Mutating a nanobody against the methyltransferase RsmD

The starting design is a 119-residue nanobody (VHH) that sits with its CDR2 and CDR3 against a helical face and neighbouring loop of RsmD, the 16S rRNA (guanine(966)-N(2))-methyltransferase of an uncultured Campylobacter species. All structures and outcomes here are computed, with each effect coming from a comparison of predicted interfaces and none from experiment.

Target sequence: MKLFASINNGKFKGKKLLLPNLNTTRSTKSIVRDCVFNTLQNEIKNCVFIECFGGSALMAISALSNYAKQAYAIELDKKAYEIANKNALSINDGNIKILHGDCFLILPTLLESKEENLILYLDPPFDLRKGFDDIYEKIYNFLASINTNNIKGFVLEHYSKHKSPNKINTFNKVKFKNFGKTSLSFYFS

Starting nanobody: QVQLVESGGGLVQAGGSLRLSCAASGYTSGIFLMGWYRQAPGKERELVAGIYIVRGRTYYADSVKGRFTISRDNAKNTVYLQMNSLKPEDTAVYYCAAELYSGRSFDYWGQGTQVTVSS

Structure prediction before any mutation:
């Protein structure tokens, strides 16, 4: 059975995107996507949007639909990468790139390039490990270790019971929204 | 491309203290997590303590909380395990381990150092 999600707004409104059917993959709900882009508003326009843990590239394509200048999606799983790449091709827009690989390796190369006005979207897979070796702390350590001069902000989509920090590197949490099991935390400097 | 060198093991009487050191070299900028595991004879290797290199958050197994302290010296790329109030059940080979951002659970291991706690 194939699963789809539709783009809610912008120049690709109504376009259906194929979703990966993976045990650990979840798609971002329509209400969550709307919250992201309503919150980002003018910040999304002419930004470079990077979807880490890309899945179907749904958020990256949605950002482009809302007039981001350029969008990237980074996906480690080959099957999900292939689906994301098909979705990107289906919108027939040259301003999206799907990158196959580890976000923690690829993102530094994007940050060190000539790209500016970056907004990061982070929706890591559900982490079943407890305590020490969890994906959220890995992300926080990574974000604390990088140069942030070209980054406007980032959005973390996370399990609602996970408490996201108030400050990471140069960024403060400026907005939090709970949608039940899923929450969003928005960080700007 | 990361090498881990442990030191500080030995024989100690119950109630005593030891300090283990683990110096990292090579590609240390890619390390985000370092820790200590231990393995007693016939038992599985278990995580004892860990530390996130940049943010400094620490973790301790319940069996060592309050007795062991992990710390770091980032200038020397070295982590320490201060082990106080040692018990015979702490007797094990202690391994230093490091995890890279691009890796899975703990990619690099030291050779191990023996800690023996006599009663």
């Amino acid at each position: 059975m194939k699963l789809f999600a539709s783009i809610n707004n912008g120049k690709f409104k109504g376009k259906k995107l194929l979703l990966p059917n993976l045990n650990t993959t979840r798609s971002t709900k329509s209400i969550v996507r709307d919250c992201v882009f309503n919150t980002l508003q003018n910040e999304i326009k002419n930004c470079v949007f990077i979807e880490c843990f890309g899945g179907s590239a749904l958020m990256a394509i949605s950002a482009l639909s809302n007039y981001a200048k350029q969008a990237y999606a980074i996906e480690l799983d080959k099957k999900a990468y292939e689906i994301a790449n098909k979705n990107a091709l289906s919108i027939n827009d040259g301003n999206i790139k799907i990158l196959h690989g580890d976000c923690f390796l690829i993102l530094p190369t994007l940050l060190e390039s000539k790209e500016e006005n970056l907004i990061l979207y982070l929706d890591p897979p559900f982490d079943l490990r407890k305590g020490f070796d969890d994906i959220y702390e890995k992300i926080y350590n990574f974000l604390a270790s990088i140069n942030t001069n070209n980054i406007k902000g980032f959005v973390l989509e996370h399990y609602s019971k996970h408490k996201s920090p108030n400050k990471i590197n140069t960024f403060n949490k400026v907005k939090f929204k709970n949608f039940g099991k899923t929450s969003l935390s928005f960080y700007f400097s | 491309q990361v090498q881990l060198v442990e030191s500080g093991g030995g024989l100690v009487q119950a109630g005593g203290s030891l300090r283990l050191s683990c110096a990292a070299s090579g590609y240390t900028s890619g390390i985000f997590l370092m820790g200590w595991y231990r393995q007693a004879p016939g038992k599985e290797r278990e995580l004892v303590a860990g530390i996130y290199i940049v943010r400094g958050r620490t973790y301790y197994a319940d069996s060592v909380k309050g007795r062991f302290t992990i710390s770091r010296d980032n200038a020397k790329n070295t982590v320490y395990l201060q082990m106080n109030s040692l018990k015979p059940e702490d007797t094990a080979v202690y391994y230093c381990a490091a995890e890279l951002y691009s890796g899975r659970s703990f990619d690099y291991w030291g050779q191990g150092t023996q800690v023996t706690v006599s009663s």

Numbering runs sequentially along each chain, with no antibody scheme, and all mutations are in the nanobody. Its CDR2 residues Tyr52, Val54, Arg55 and Arg57 line the target helix carrying Glu137 and Asn141. Tyr101 in CDR3 lies against the target's Phe104, Asn141 and Phe142, while the nanobody's Leu33, Leu47 and Tyr59 gather around Phe132 in the target loop.

The first round is p.Ser102Ala in CDR3, and predicted binding goes down. Ser102 rests against target Leu105, and with alanine there is no reliable pose. The lost hydroxyl or a changed backbone preference could matter, but the contacts cannot say.

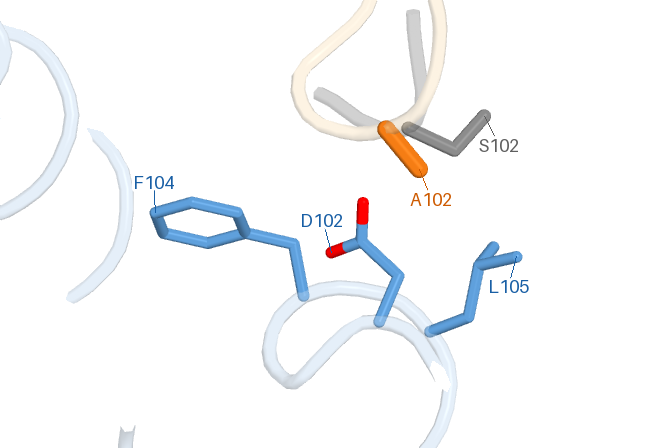
p.Ser102Ala beside target Asp102, Phe104 and Leu105, with the old side chain in gray, the new one in orange and target residues in blue. These views use one predicted model apiece and draw its polar contacts as dashes; the text follows the consensus of the predictions, so the two can differ.

Next is p.Tyr101Pro, which, per the model, probably lowers affinity sharply. Tyr101 adds to its ring packing with hydrogen bonds to target Lys138 and Asn141, and the variant cannot be placed with confidence. Proline removes the aromatic ring and constrains the backbone, either of which could unseat CDR3.

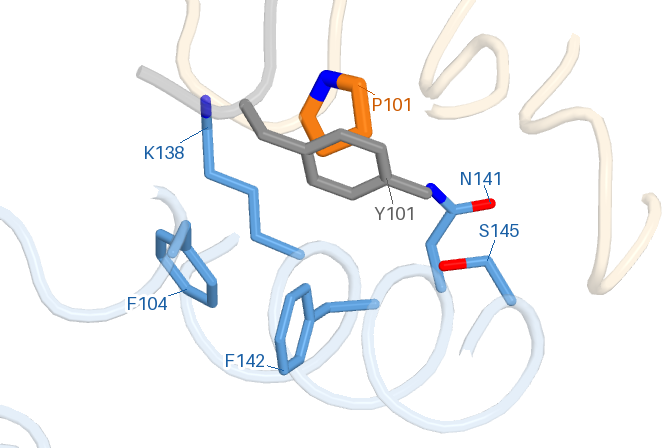
p.Tyr101Pro with target Phe104, Lys138, Asn141 and Phe142.

The p.Arg57Lys form, a CDR2 change, is predicted to perform better than the starting design and becomes the current lead. Arg57 makes salt bridges with target Asp134 and Glu137, whereas lysine only leans on Glu137. Elsewhere, the nanobody's Val54 gains packing on target Asn141, and its Phe106 on target Phe132. The slimmer side chain may let the loops settle more closely.

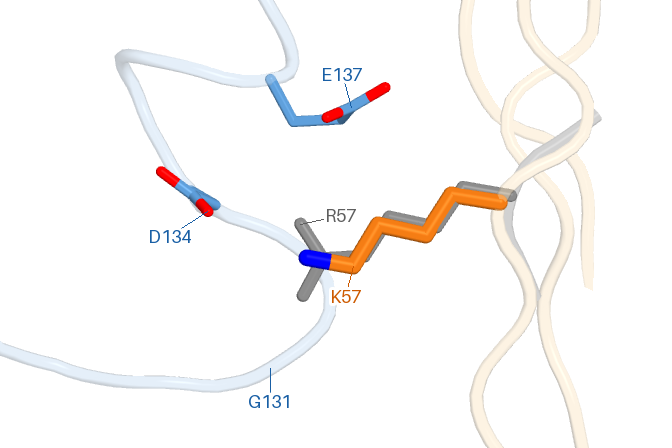
p.Arg57Lys with target Gly131, Asp134 and Glu137.

A variant combining p.Tyr52Phe and p.Tyr101Phe is judged far worse than the current lead in predicted binding. Both rings stay and both hydroxyls go, leaving no dependable pose. In the lead, Tyr52 hydrogen-bonds to the target backbone at Phe132 and Asp134, and Tyr101 to the backbone at Asn141. This round alone cannot separate the two losses.

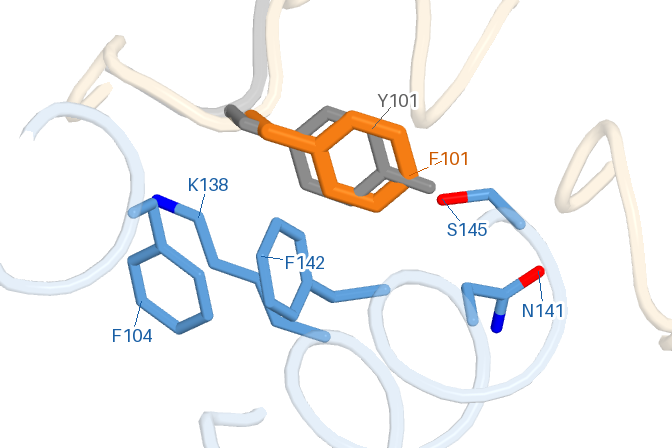
p.Tyr101Phe with target Phe104, Asn141 and Phe142.

With p.Met34Thr and p.Ser102Gly together, modelled binding goes up, and both are carried forward. Position 34 in CDR1 has no lasting target contact either way, and Gly102 only grazes target Asp102 and Leu105. Some contacts even disappear, including Tyr101's backbone hydrogen bond to target Lys138. Glycine might allow a CDR3 turn that alanine does not, but the contacts do not explain the gain and neither mutation is isolated.

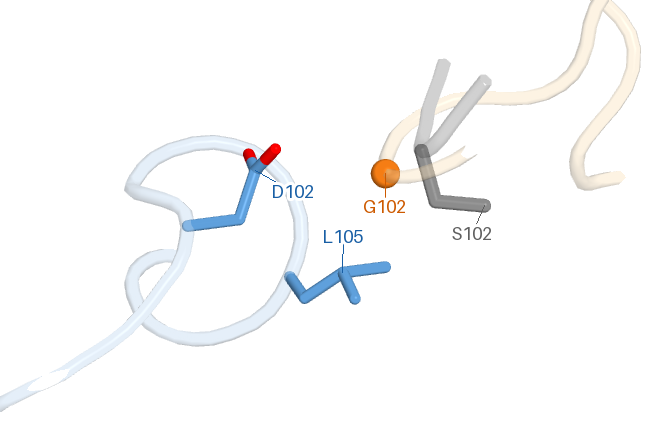
p.Ser102Gly with target Asp102 and Leu105.

The model suggests that p.Leu33Arg in CDR1 lowers affinity. Leu33 by now only brushes target Phe132 and Asp133, and arginine forms a salt bridge with target Asp134. However, the pose shifts. Although other hydrogen bonds form, Tyr52 loses its bonds to the target loop's backbone and framework Leu47 leaves target Phe132. The new charge pair apparently costs more than it brings.

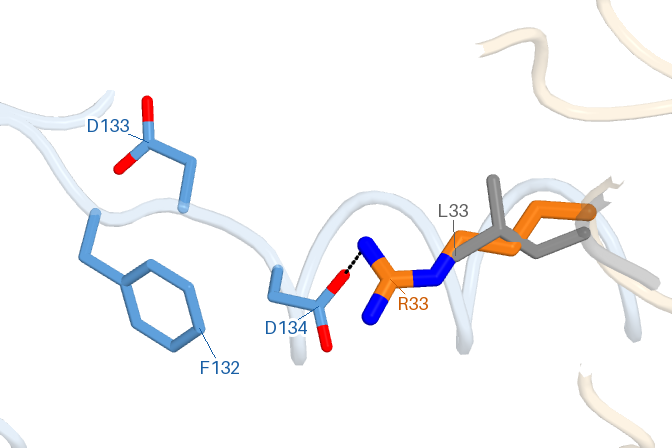
p.Leu33Arg with target Phe132, Asp133 and Asp134.

The p.Phe32Tyr form is expected to perform on a par with the current lead, which stays. Either ring at this CDR1 position lies against target Lys138, and the added hydroxyl finds no evident partner.

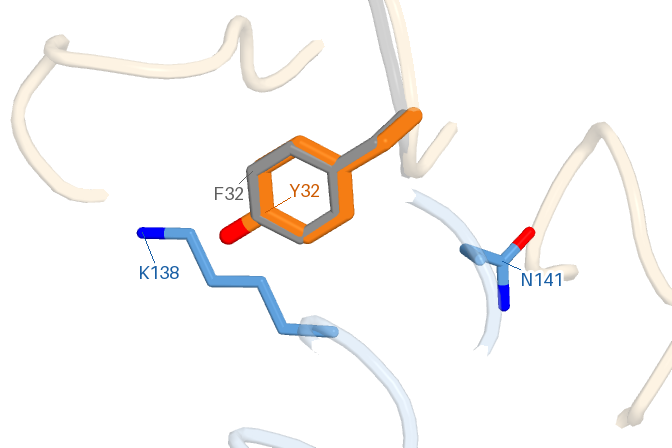
p.Phe32Tyr with target Lys138 and Asn141.

The p.Ile53Leu variant in CDR2 is rated equivalent in computed binding and is not kept. Both isomers make only glancing contact with target Asn141. Tyr52 regains packing on target Phe132, without clear benefit.

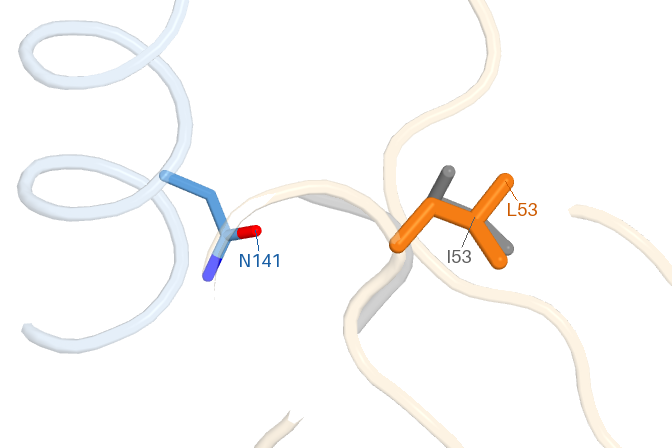
p.Ile53Leu with target Asn141.

The following round combines p.Ile53Leu, p.Glu99Ser and p.Tyr101Phe. Predicted binding goes up, and all three enter the current lead. Glu99 in CDR3 sits near target Asp133, and serine removes that likely repulsion without making a steady contact itself. Phe101 gives up tyrosine's hydrogen bonds to target Asn141 and Phe142, but packs against Phe104, Asn141 and Phe142 and restores the backbone bond to Lys138.

Since p.Ile53Leu alone is neutral, the CDR3 changes are the likelier source of the gain, though they cannot be separated. Phe101 being acceptable here also points to p.Tyr52Phe as the problem in the earlier double mutant.

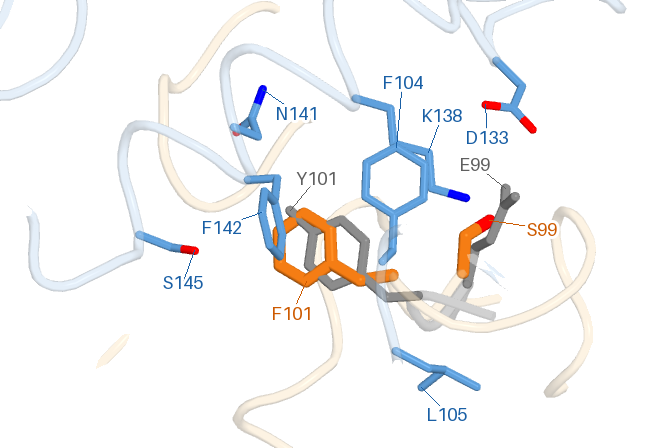
p.Tyr101Phe and p.Glu99Ser with target Phe104, Asp133, Lys138, Asn141 and Phe142.

According to the model, p.Arg55Phe probably cuts affinity severely. Phenylalanine keeps the packing on target Tyr140, Asn141 and Ala144 and the backbone hydrogen bond to Asn141, but loses the salt bridge to Glu137. That suggests this charge pair, unlike those at position 57, is important.

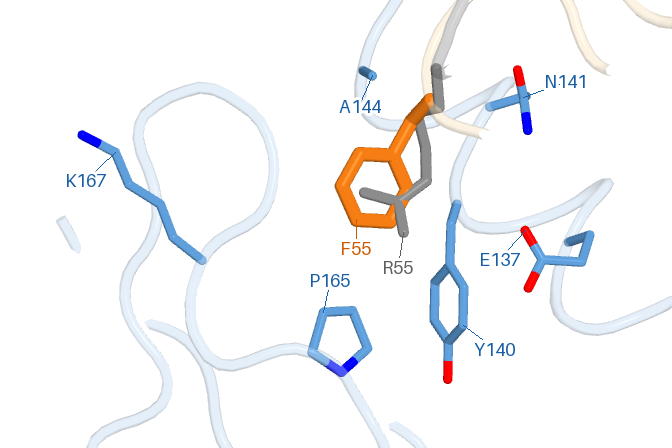
p.Arg55Phe with target Glu137, Tyr140, Asn141 and Ala144.

The p.Arg104Asn form should, by prediction, perform about as well as the current lead, and is not adopted. Neither side chain at this CDR3 position holds a target contact, so the charge seems dispensable.

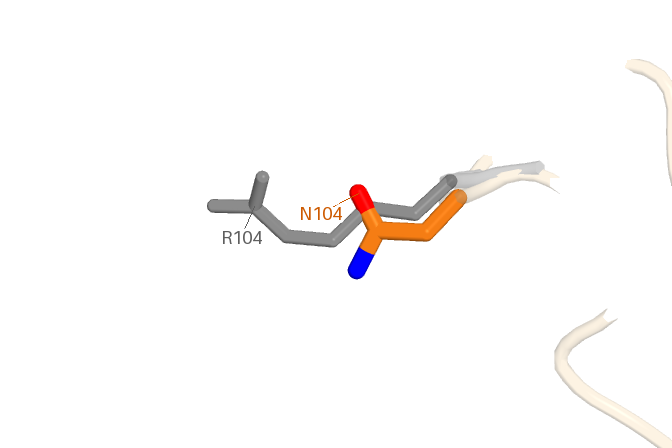
p.Arg104Asn, with no target residue close enough to draw.

The variant with p.Phe32Gly, p.Tyr52Glu and p.Tyr59Phe comes out far worse in modelled binding. No trustworthy pose remains. Glycine removes the ring against target Lys138, glutamate brings negative charge toward target Asp134 and Glu137, and position 59 loses its hydroxyl beside target Phe132. The first two look more disruptive, but none is tested alone.

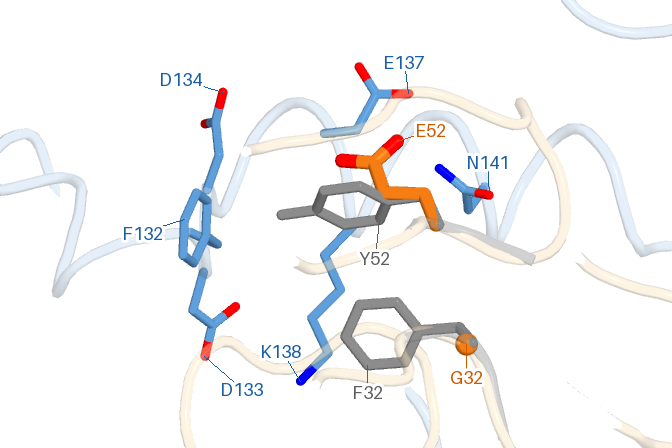
p.Tyr52Glu and p.Phe32Gly laid onto the earlier design's pose, with target Phe132, Asp134, Glu137 and Lys138.

For p.Tyr52Asn, p.Val54Glu and p.Phe101Gln together, predicted binding drops steeply. The model again finds no convincing placement. Besides losing Tyr52, the variant puts a charge where Val54 fits against target Asn141, Ala144 and Ser145, and a polar amide against the target's Phe104 and Phe142. Any of these could be responsible.

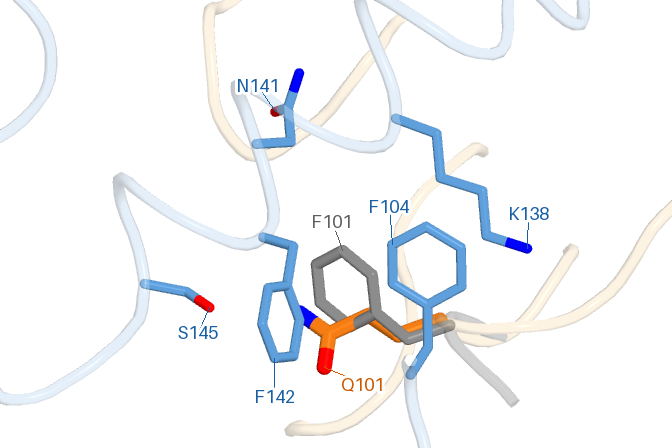
p.Phe101Gln laid onto the earlier design's pose, with target Phe104, Asn141 and Phe142.

Pairing p.Tyr52Leu with p.Phe101Tyr probably weakens affinity greatly, per the model. The pose becomes uncertain here too. Tyr101 serves well in earlier leads, so suspicion falls on Leu52, whose side chain cannot hydrogen-bond to the target loop.

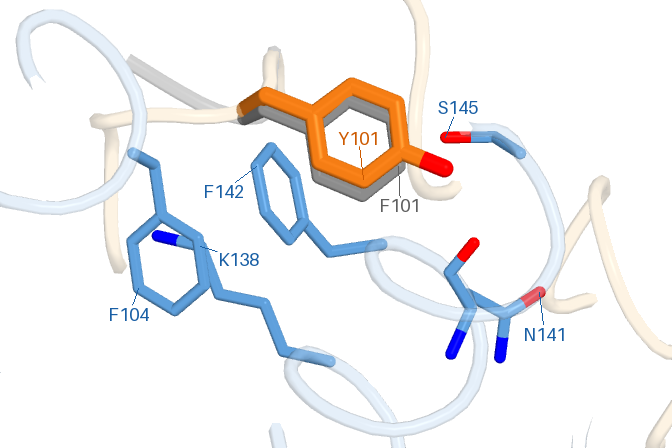
p.Phe101Tyr laid onto the earlier design's pose, with target Phe104, Asn141 and Phe142.

The p.Leu53Ser form is predicted to perform worse than the current lead. Both residues scarcely reach target Asn141, and Phe106 even gains packing on target Phe132, so the contacts offer no explanation. As isoleucine and leucine are interchangeable here, hydrophobic bulk may support the shape of CDR2.

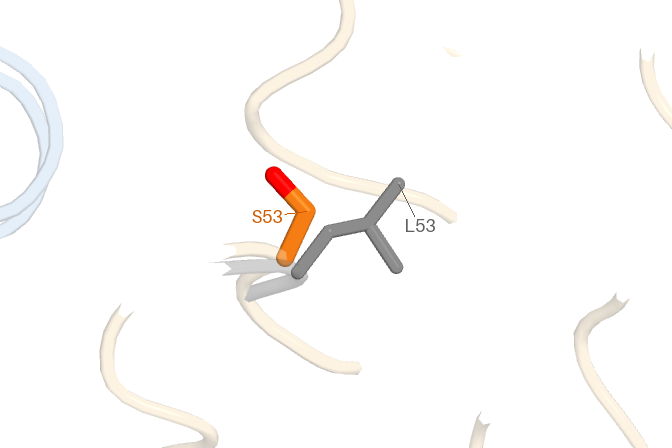
p.Leu53Ser, with no target residue near enough to show.

The p.Thr58Lys variant is judged equivalent in predicted binding, so the lead is unchanged. This CDR2 position makes no persistent target contact with either residue.

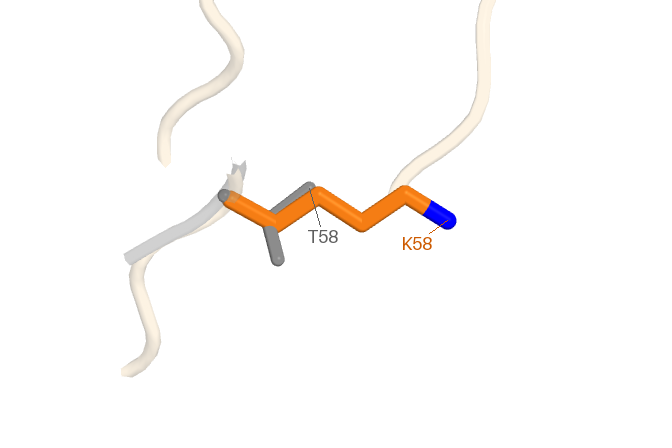
p.Thr58Lys, with no target residue within drawing range.

The best design overall carries p.Met34Thr, p.Ile53Leu, p.Arg57Lys, p.Glu99Ser, p.Tyr101Phe and p.Ser102Gly. Its predicted binding is far better than the start's, with a confidently modelled interface that also includes a hydrogen bond from its Ser105 to target Asp133.

Final nanobody: QVQLVESGGGLVQAGGSLRLSCAASGYTSGIFLTGWYRQAPGKERELVAGIYLVRGKTYYADSVKGRFTISRDNAKNTVYLQMNSLKPEDTAVYYCAASLFGGRSFDYWGQGTQVTVSS

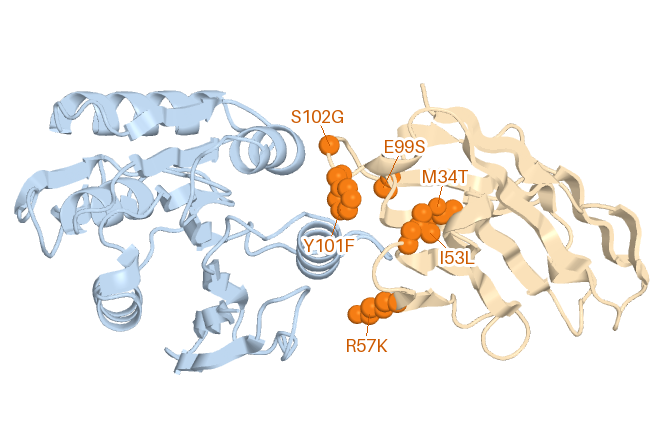
The final complex, with the target in pale blue, the nanobody in pale orange and side chains that differ from the start as orange spheres.

For this target, the predictions favor a nanobody with tyrosine at 52, bonded to the target loop's backbone, and arginine at 55, paired with target Glu137. Every variant lacking Tyr52 fares far worse, although each carries other mutations too. They also favor an aromatic ring at 101 against target Phe104 and Phe142, another at 32 on target Lys138, and lysine over arginine at 57. The nanobody's Val54 on the target helix and its Leu47 and Tyr59 around target Phe132 complete the interface.

The supporting preferences are a bulky hydrophobic residue at 53 and, less certainly, glycine at 102 and an uncharged residue at 99, while positions 58 and 104 tolerate the changes tried. The predictions argue against proline at 101, alanine at 102, acidic side chains facing the target's acidic loop, and a salt bridge from position 33 that comes at the cost of the pose.